Q: A tryptophan sits on a helix in the site this nanobody faces, on a putative ModE family transcriptional regulator from Bacteroidia.

The target, possibly a single domain, reads: MKNPSFNMAAELSFYREGEIFLSNLQIRLMKQVILDGSIHAAAKNLKMSYQHAWHLLDKVNRLSPLPVVIRQKGGRDGGGCVVSNYGLKLIRTFEAKEIALKEFLANNKADFDTCFF

The starting nanobody reads: QVQLVESGGGLVQTGGSLRLSCAASGRTSRLYAMGWFRQAPGKEREFVSSIRRIGGGTFYANSVKGRFTISRDNAKNTVYLQMNSLKAEDTAVYYCAALKSGFGESDVEEDFDYWGQGTQVTVSS

The two are predicted to dock like this:
Amino acid sequence: MKNPSFNMAAELSFYREGEIFLSNLQIRLMKQVILDGSIHAAAKNLKMSYQHAWHLLDKVNRLSPLPVVIRQKGGRDGGGCVVSNYGLKLIRTFEAKEIALKEFLANNKADFDTCFF
Amino acid sequence: QVQLVESGGGLVQTGGSLRLSCAASGRTSRLYAMGWFRQAPGKEREFVSSIRRIGGGTFYANSVKGRFTISRDNAKNTVYLQMNSLKAEDTAVYYCAALKSGFGESDVEEDFDYWGQGTQVTVSS
Repeated sequence: MKNPSFNMAAELSFYREGEIFLSNLQIRLMKQVILDGSIHAAAKNLKMSYQHAWHLLDKVNRLSPLPVVIRQKGGRDGGGCVVSNYGLKLIRTFEAKEIALKEFLANNKADFDTCFF
Repeated sequence: QVQLVESGGGLVQTGGSLRLSCAASGRTSRLYAMGWFRQAPGKEREFVSSIRRIGGGTFYANSVKGRFTISRDNAKNTVYLQMNSLKAEDTAVYYCAALKSGFGESDVEEDFDYWGQGTQVTVSS
């Protein structure tokens, strides 16, 4: 099956109370915060507004049973941020599920050109 | 908008118990935490206890640990404060408060967005 007529694609998202809790976007933003140590820098490097990045992470915290991104020295407006140990577990869990999804897509194809009665 | 209505305050003797209730209405699904602060005459308002909406994590001021218990009924959007072994020092107006931001600190007064009108608790010796 080197050249299938159709390609199967999917994106992983987790929802809570009808809101997106985690998707690839939230994970990339959390990982960027790990690298940059601040929401402002992470947003800049991902080419999104600070307000957008802040609201994404605020919602992750609100929908999470434990704090995920924690502000550091300088309080609410200053200083940096860290991803908590629970946040690291969320990243690892999400990525493990993405790998499983990718394997499913690779191993499960549909050929609608040959679907006859 | 969230509205908070406290009830259950009153007069009680030292060593007695009271249960405060705070009913929340409006856009309560966006709240991060709810809790209680208190203000005694001539003193600054101080943190008492809070509970997170999701996960149910609880926080207590050191002065009330072991005597006060906070709980939440998610179906009713109501938070309770069970106050046991009451002391004269517990005399205050008790305010229910709600915190919207997931970056907010559950024991920092300035982070709380919504406040009730308060209910008087008086502990007589």

How do they meet?

A: Every structure and binding effect here is computed rather than measured. Numbering is sequential along each chain, with no antibody scheme.

In the binder's CDR3, F103 rests against that tryptophan, target W54, along with I39, L57, D58, V69 and R71. Binder S101 and G102 add hydrogen bonds. In CDR2, R52, R53 and I54 engage target R16, E17 and the stretch from L63 to P67. In CDR1, R30 and Y32 lie beside target R62.

Q: What happens with G102F and F103L in CDR3?

A: The pair is predicted to diminish binding sharply. Originally, the G102 backbone hydrogen-bonds to target D58 and N61, while the F103 ring lies in a largely hydrophobic patch. The variant cannot be placed reliably. Crowding at 102 or loss of the ring at 103 could be responsible.

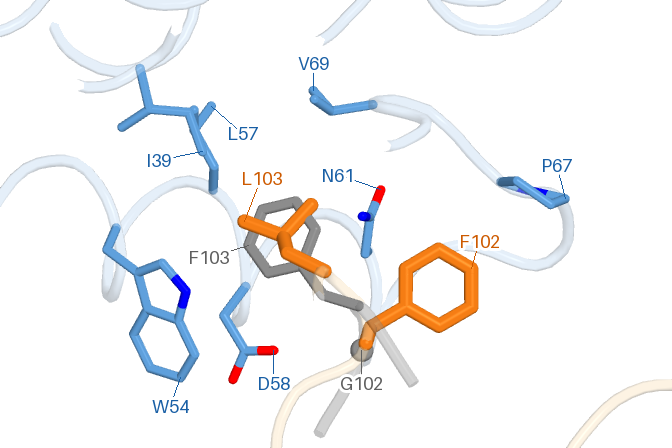
G102F and F103L near target I39, W54, D58 and N61, with old side chains gray, new ones orange and target residues blue. Throughout, dashed lines are the polar contacts of just the one model drawn; a bond that most other predictions lack is treated as absent in the text.

Q: And Y32R in CDR1?

A: It underperforms badly in silico. Binder Y32 leans against target N61 and R62, and with arginine there no dependable binding mode emerges. A positive charge probably makes a poor substitute for an aromatic ring beside R62.

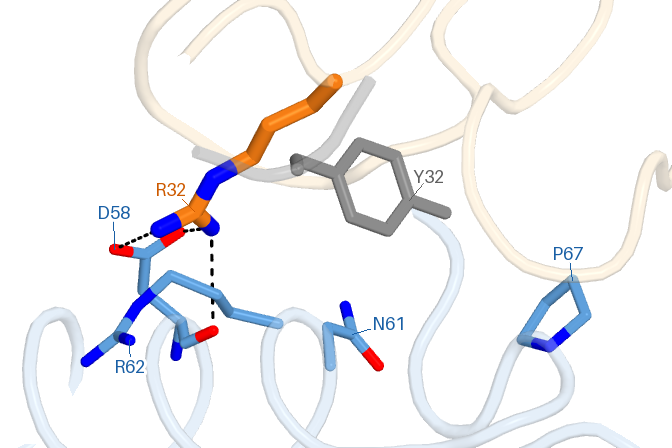
Y32R with target D58, N61, R62 and P67.

Q: What does G57R do in CDR2?

A: It is predicted to boost binding, and this variant becomes the current lead. The glycine has no lasting contact, whereas the arginine grazes target P67, and binder I54 gains contact with target S64. The benefit may come from how the loop settles, since the arginine itself touches so little.

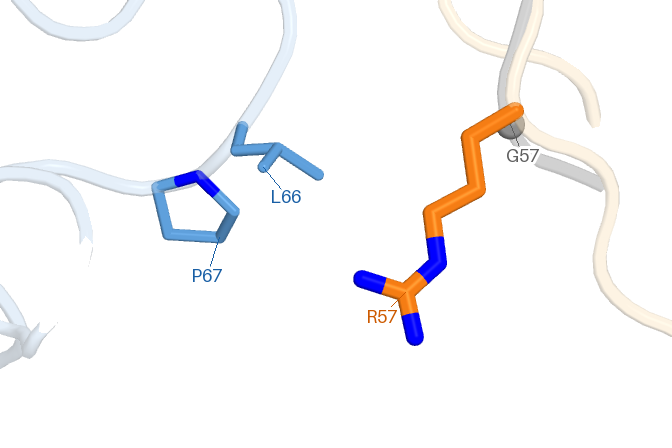
G57R with target L66 and P67.

Q: How about R53Q with F103V?

A: This variant greatly underperforms the current lead in silico. Binder R53 forms a salt bridge with target E17, which neutral glutamine cannot reproduce, and valine offers the hydrophobic patch much less surface than F103. Either loss could matter, and the new arrangement is uncertain.

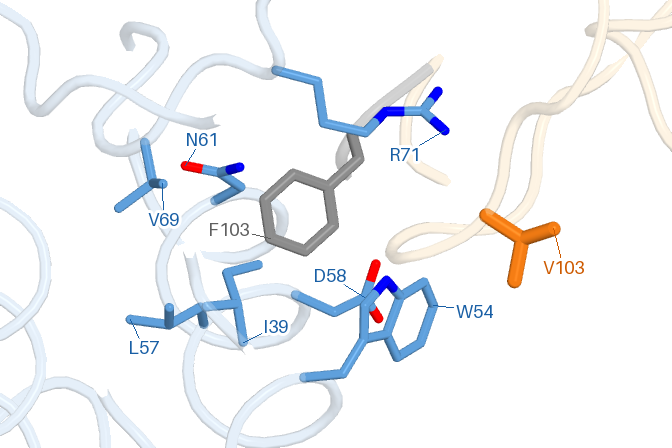
F103V laid onto the earlier design's pose, among target I39, W54, L57 and V69.

Q: What about G102A alone?

A: That one added methyl group is predicted to diminish binding severely. Glycine brings its backbone within hydrogen-bonding reach of target D58 and N61, while the alanine variant finds no convincing fit. The position seems to need glycine's small size or backbone freedom, consistent with the earlier variant containing G102F.

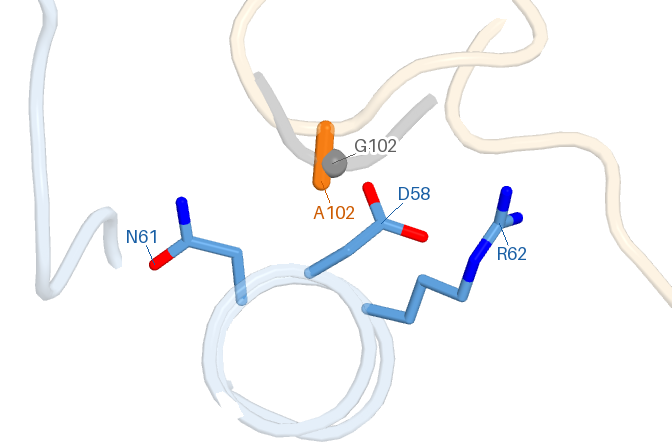
G102A with target D58, N61 and R62.

Q: How do I54H and G104P fare?

A: They underperform by a wide margin in silico. Binder I54 nestles against target R16, L63, S64 and P65, and binder G104 skims target R71. The new contacts cannot be assigned with confidence. Histidine may be too polar for its niche, or proline may distort CDR3.

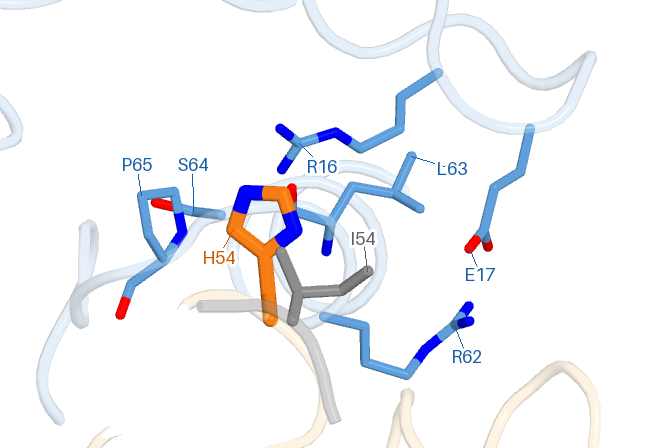
I54H laid onto the earlier design's pose, near target R16, L63, S64 and P65.

Q: And G55R together with S101Y?

A: They are predicted to diminish binding strongly. In the current lead, G55 lightly touches target P65 and S101 hydrogen-bonds to target D58. Both replacements put bulk where a small residue approaches the target, which might explain why no trustworthy pose results.

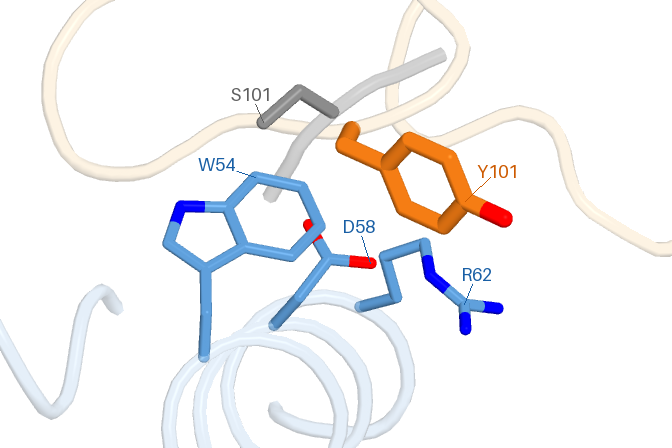
S101Y laid onto the earlier design's pose, beside target W54, D58 and R62.

Q: What comes of R57M and G104Q?

A: In silico, the pair underperforms heavily. Binder R57 and G104 only brush target P67 and R71, respectively, yet the variant has no well-defined placement. Such faint contacts do not explain the drop, though losing a glycine could restrict the shape of CDR3.

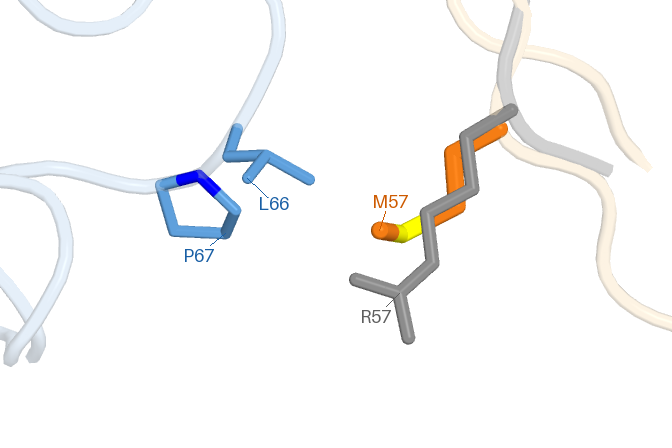
R57M with target L66 and P67.

Q: What about S29N in CDR1 with S106V in CDR3?

A: This variant outperforms the current lead in silico, so both replacements join G57R. Binder residue 29 grazes target E17 before and after, and neither residue at 106 makes a persistent contact. Elsewhere, binder R52 gains hydrogen bonds to the backbone of target R62 and P65, while binder I54 loses its contact with P65. The benefit looks indirect and cannot be assigned to either replacement.

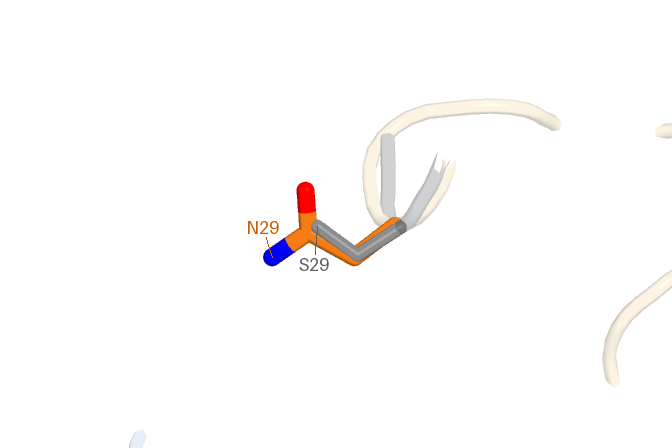
S29N, with no target residue close enough to be drawn.

Q: How does R30S in CDR1 do?

A: It is predicted to diminish binding. Binder R30 sits near target R62, another positive charge, and serine keeps only a glancing contact there. Removing the repulsion might be expected to help, so the longer side chain perhaps contributes something these contacts do not reveal.

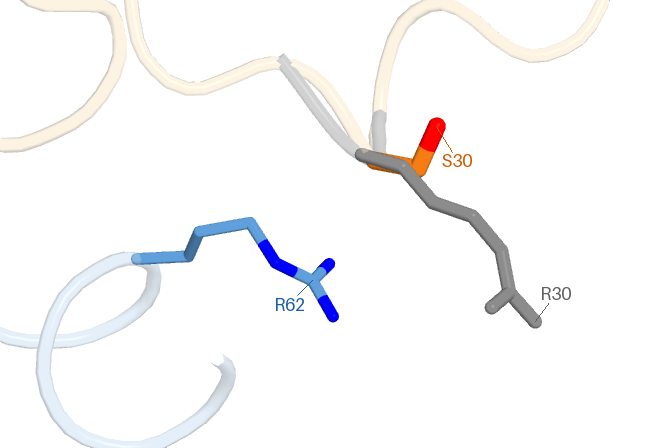
R30S beside target R62.

Q: And R52D with R53Y in CDR2?

A: Together they underperform drastically in silico. Binder R52 donates hydrogen bonds to the backbone of target R62, S64 and P65, and binder R53 pairs with target E17. Aspartate's side chain cannot donate those bonds, and tyrosine cannot form that salt bridge. Either change could account for the variant's unresolved pose.

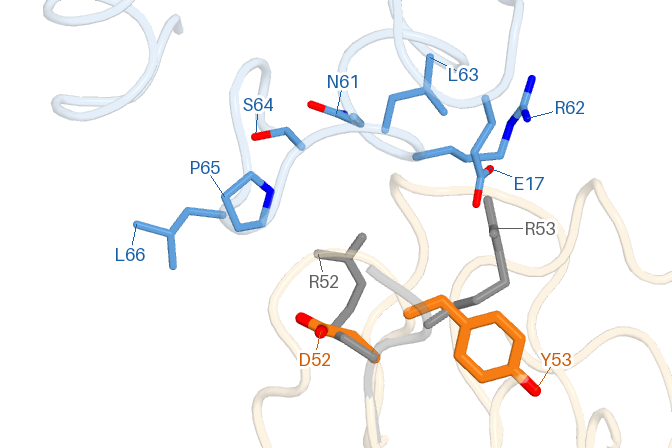
R52D and R53Y laid onto the earlier design's pose, near target E17, R62, S64 and P65.

Q: What do E105D and D111E do in CDR3?

A: They are predicted to boost binding, and both enter the current lead. Neither original residue holds a steady contact. Now binder E111 forms a salt bridge with target R71, D105 brushes the same arginine, and binder I54 regains target P65. Glutamate's extra reach at 111 is a plausible cause, although no variant isolates it.

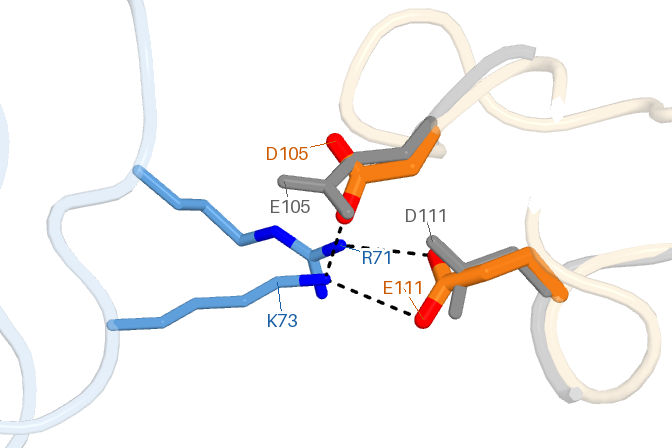
E105D and D111E with target R71 and K73.

Q: What about R30L?

A: It roughly matches the current lead in silico, so R30 stays. Leucine removes the like-charge pairing and just touches target R62. Given the result with serine, side-chain size may matter more here than positive charge.

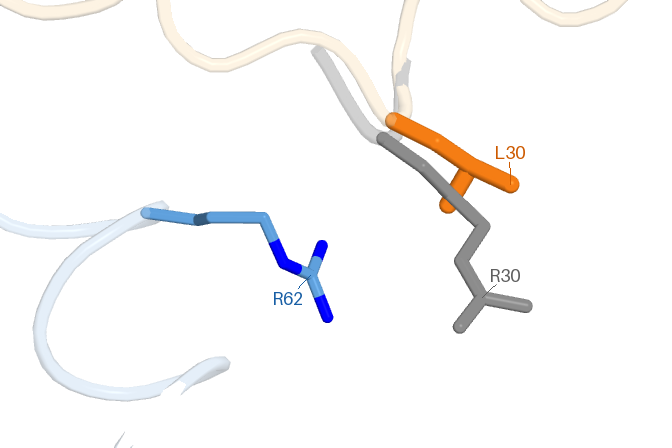
R30L beside target R62.

Q: How does R30E combine with I54W?

A: The combination is predicted to diminish binding greatly. Despite its opposite charge, binder E30 only skims target R62. The binder's new tryptophan keeps target R16 and L63 but trades S64 and P65 for E17. Binder R52 loses its hydrogen bonds to target R62 and P65 and rests against L66 and P67 instead. The large ring may displace CDR2, though R30E could share the blame.

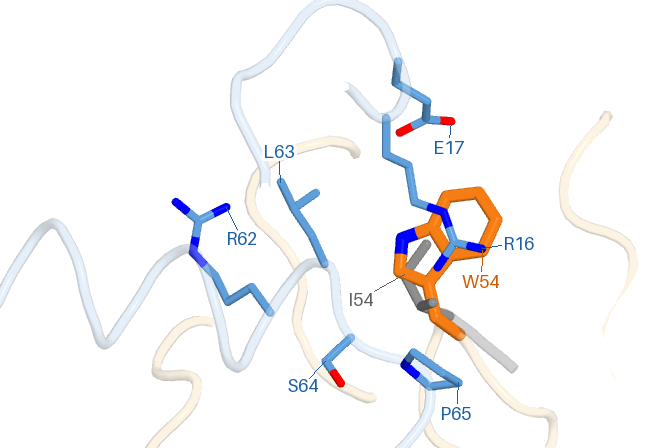
I54W among target R16, E17, L63, S64 and P65.

Q: And I54Y with D105E?

A: This variant underperforms steeply in silico. Binder Y54 lies against target R16, E17, R62 and L63 and hydrogen-bonds to E17, while binder residue 105 exchanges its light touch on target R71 for a salt bridge with K73. However, the isoleucine's contacts with target S64 and P65 disappear, as does the bond from binder R52 to P65. As with tryptophan, a ring at 54 may cost more along that target loop than it gains nearby, but the two replacements cannot be separated.

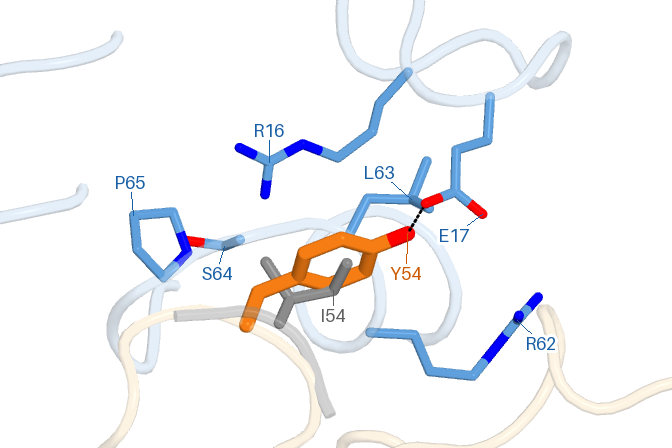
I54Y among target R16, E17, R62, L63 and P65.

Q: What happens with R53Y and S101K?

A: They are predicted to diminish binding by a large margin. Tyrosine removes the charge that pairs with target E17, and lysine replaces the short hydroxyl side chain bonded to target D58. No reliable complex emerges. Lysine could in principle pair with D58, but it may be too long, or the loss at 53 may dominate.

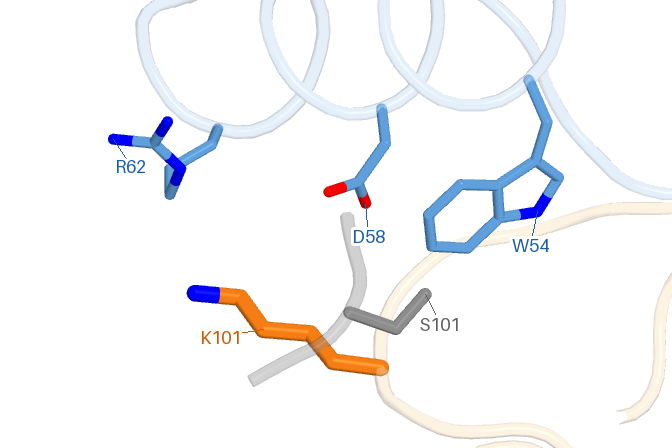
S101K with target W54, D58 and R62.

Q: What does R52K do in CDR2?

A: It is predicted to diminish binding. Binder R52 hydrogen-bonds to the backbone of target R62, S64 and P65, while lysine keeps the bonds to S64 and P65 but misses R62. Since the charge is unchanged, arginine's advantage probably lies in its broad guanidinium group, which can reach more backbone carbonyls at once.

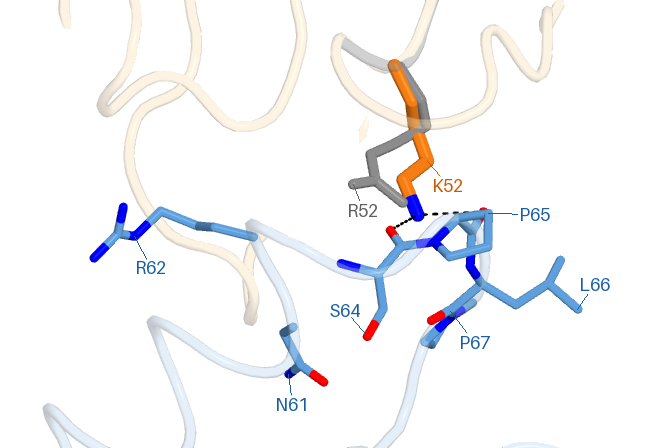
R52K with target R62, S64 and P65.

Q: How about Y32W and F103P?

A: In silico, they severely underperform the current lead. Tryptophan enlarges the ring lying against target N61 and R62. Proline removes the F103 ring and constrains a backbone that hydrogen-bonds to target R71. Either could spoil the fit, and the variant's position is too uncertain to say more.

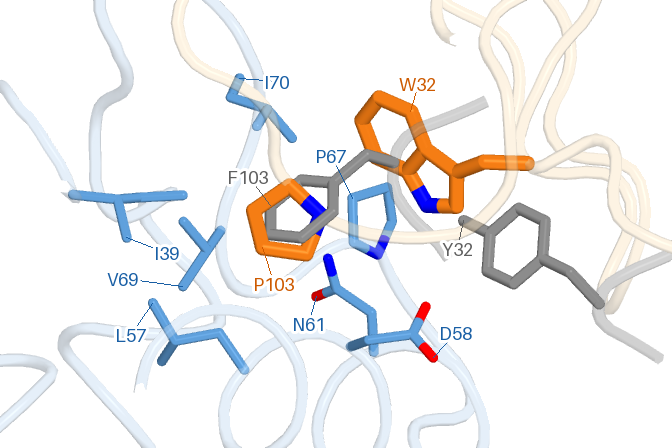
Y32W and F103P with target I39, L57, D58, N61 and V69.

Q: Which design comes out best overall?

A: The current lead, carrying S29N, G57R, E105D, S106V and D111E. It far outperforms the starting nanobody in silico, and its interface is predicted with confidence.

Its sequence reads: QVQLVESGGGLVQTGGSLRLSCAASGRTNRLYAMGWFRQAPGKEREFVSSIRRIGGRTFYANSVKGRFTISRDNAKNTVYLQMNSLKAEDTAVYYCAALKSGFGDVDVEEEFDYWGQGTQVTVSS

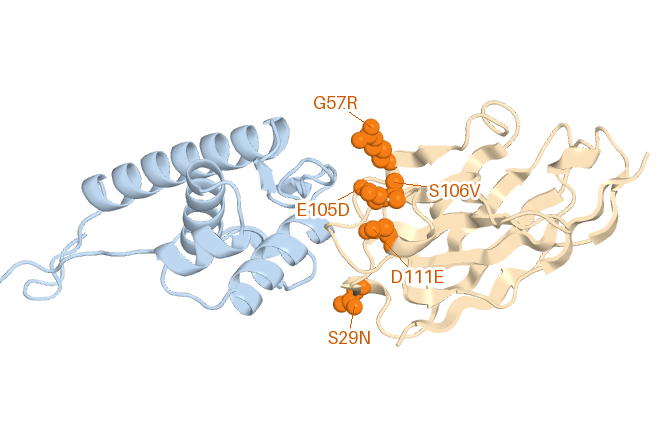
The whole final complex, with the target pale blue, the binder pale orange and the side chains that differ from the start as orange spheres.

Q: What does this target want from a binder?

A: In CDR3, the predictions favor a small hydrogen-bonding serine at 101 for target D58, glycine at 102 against the helix, and phenylalanine at 103 for the patch around target I39, W54, L57 and V69. The case for glycine is clearest, since even alanine alone fares badly, whereas 101 and 103 change only alongside other positions.

In CDR2, they favor arginine at 52 to bond to the target backbone, arginine at 53 to pair with target E17, and a compact hydrophobic isoleucine at 54 beside target L63 and P65, though the evidence for 53 and 54 also comes from paired replacements. In CDR1, they favor tyrosine at 32 against target N61 and R62, and arginine or leucine over serine at 30.

The predicted gains all come from around this core: arginine at 57, N29 with V106, and D105 with an E111 that reaches target R71. The predictions argue against arginine at 32, lysine or aspartate at 52, rings at 54, and added bulk or proline from 101 to 104.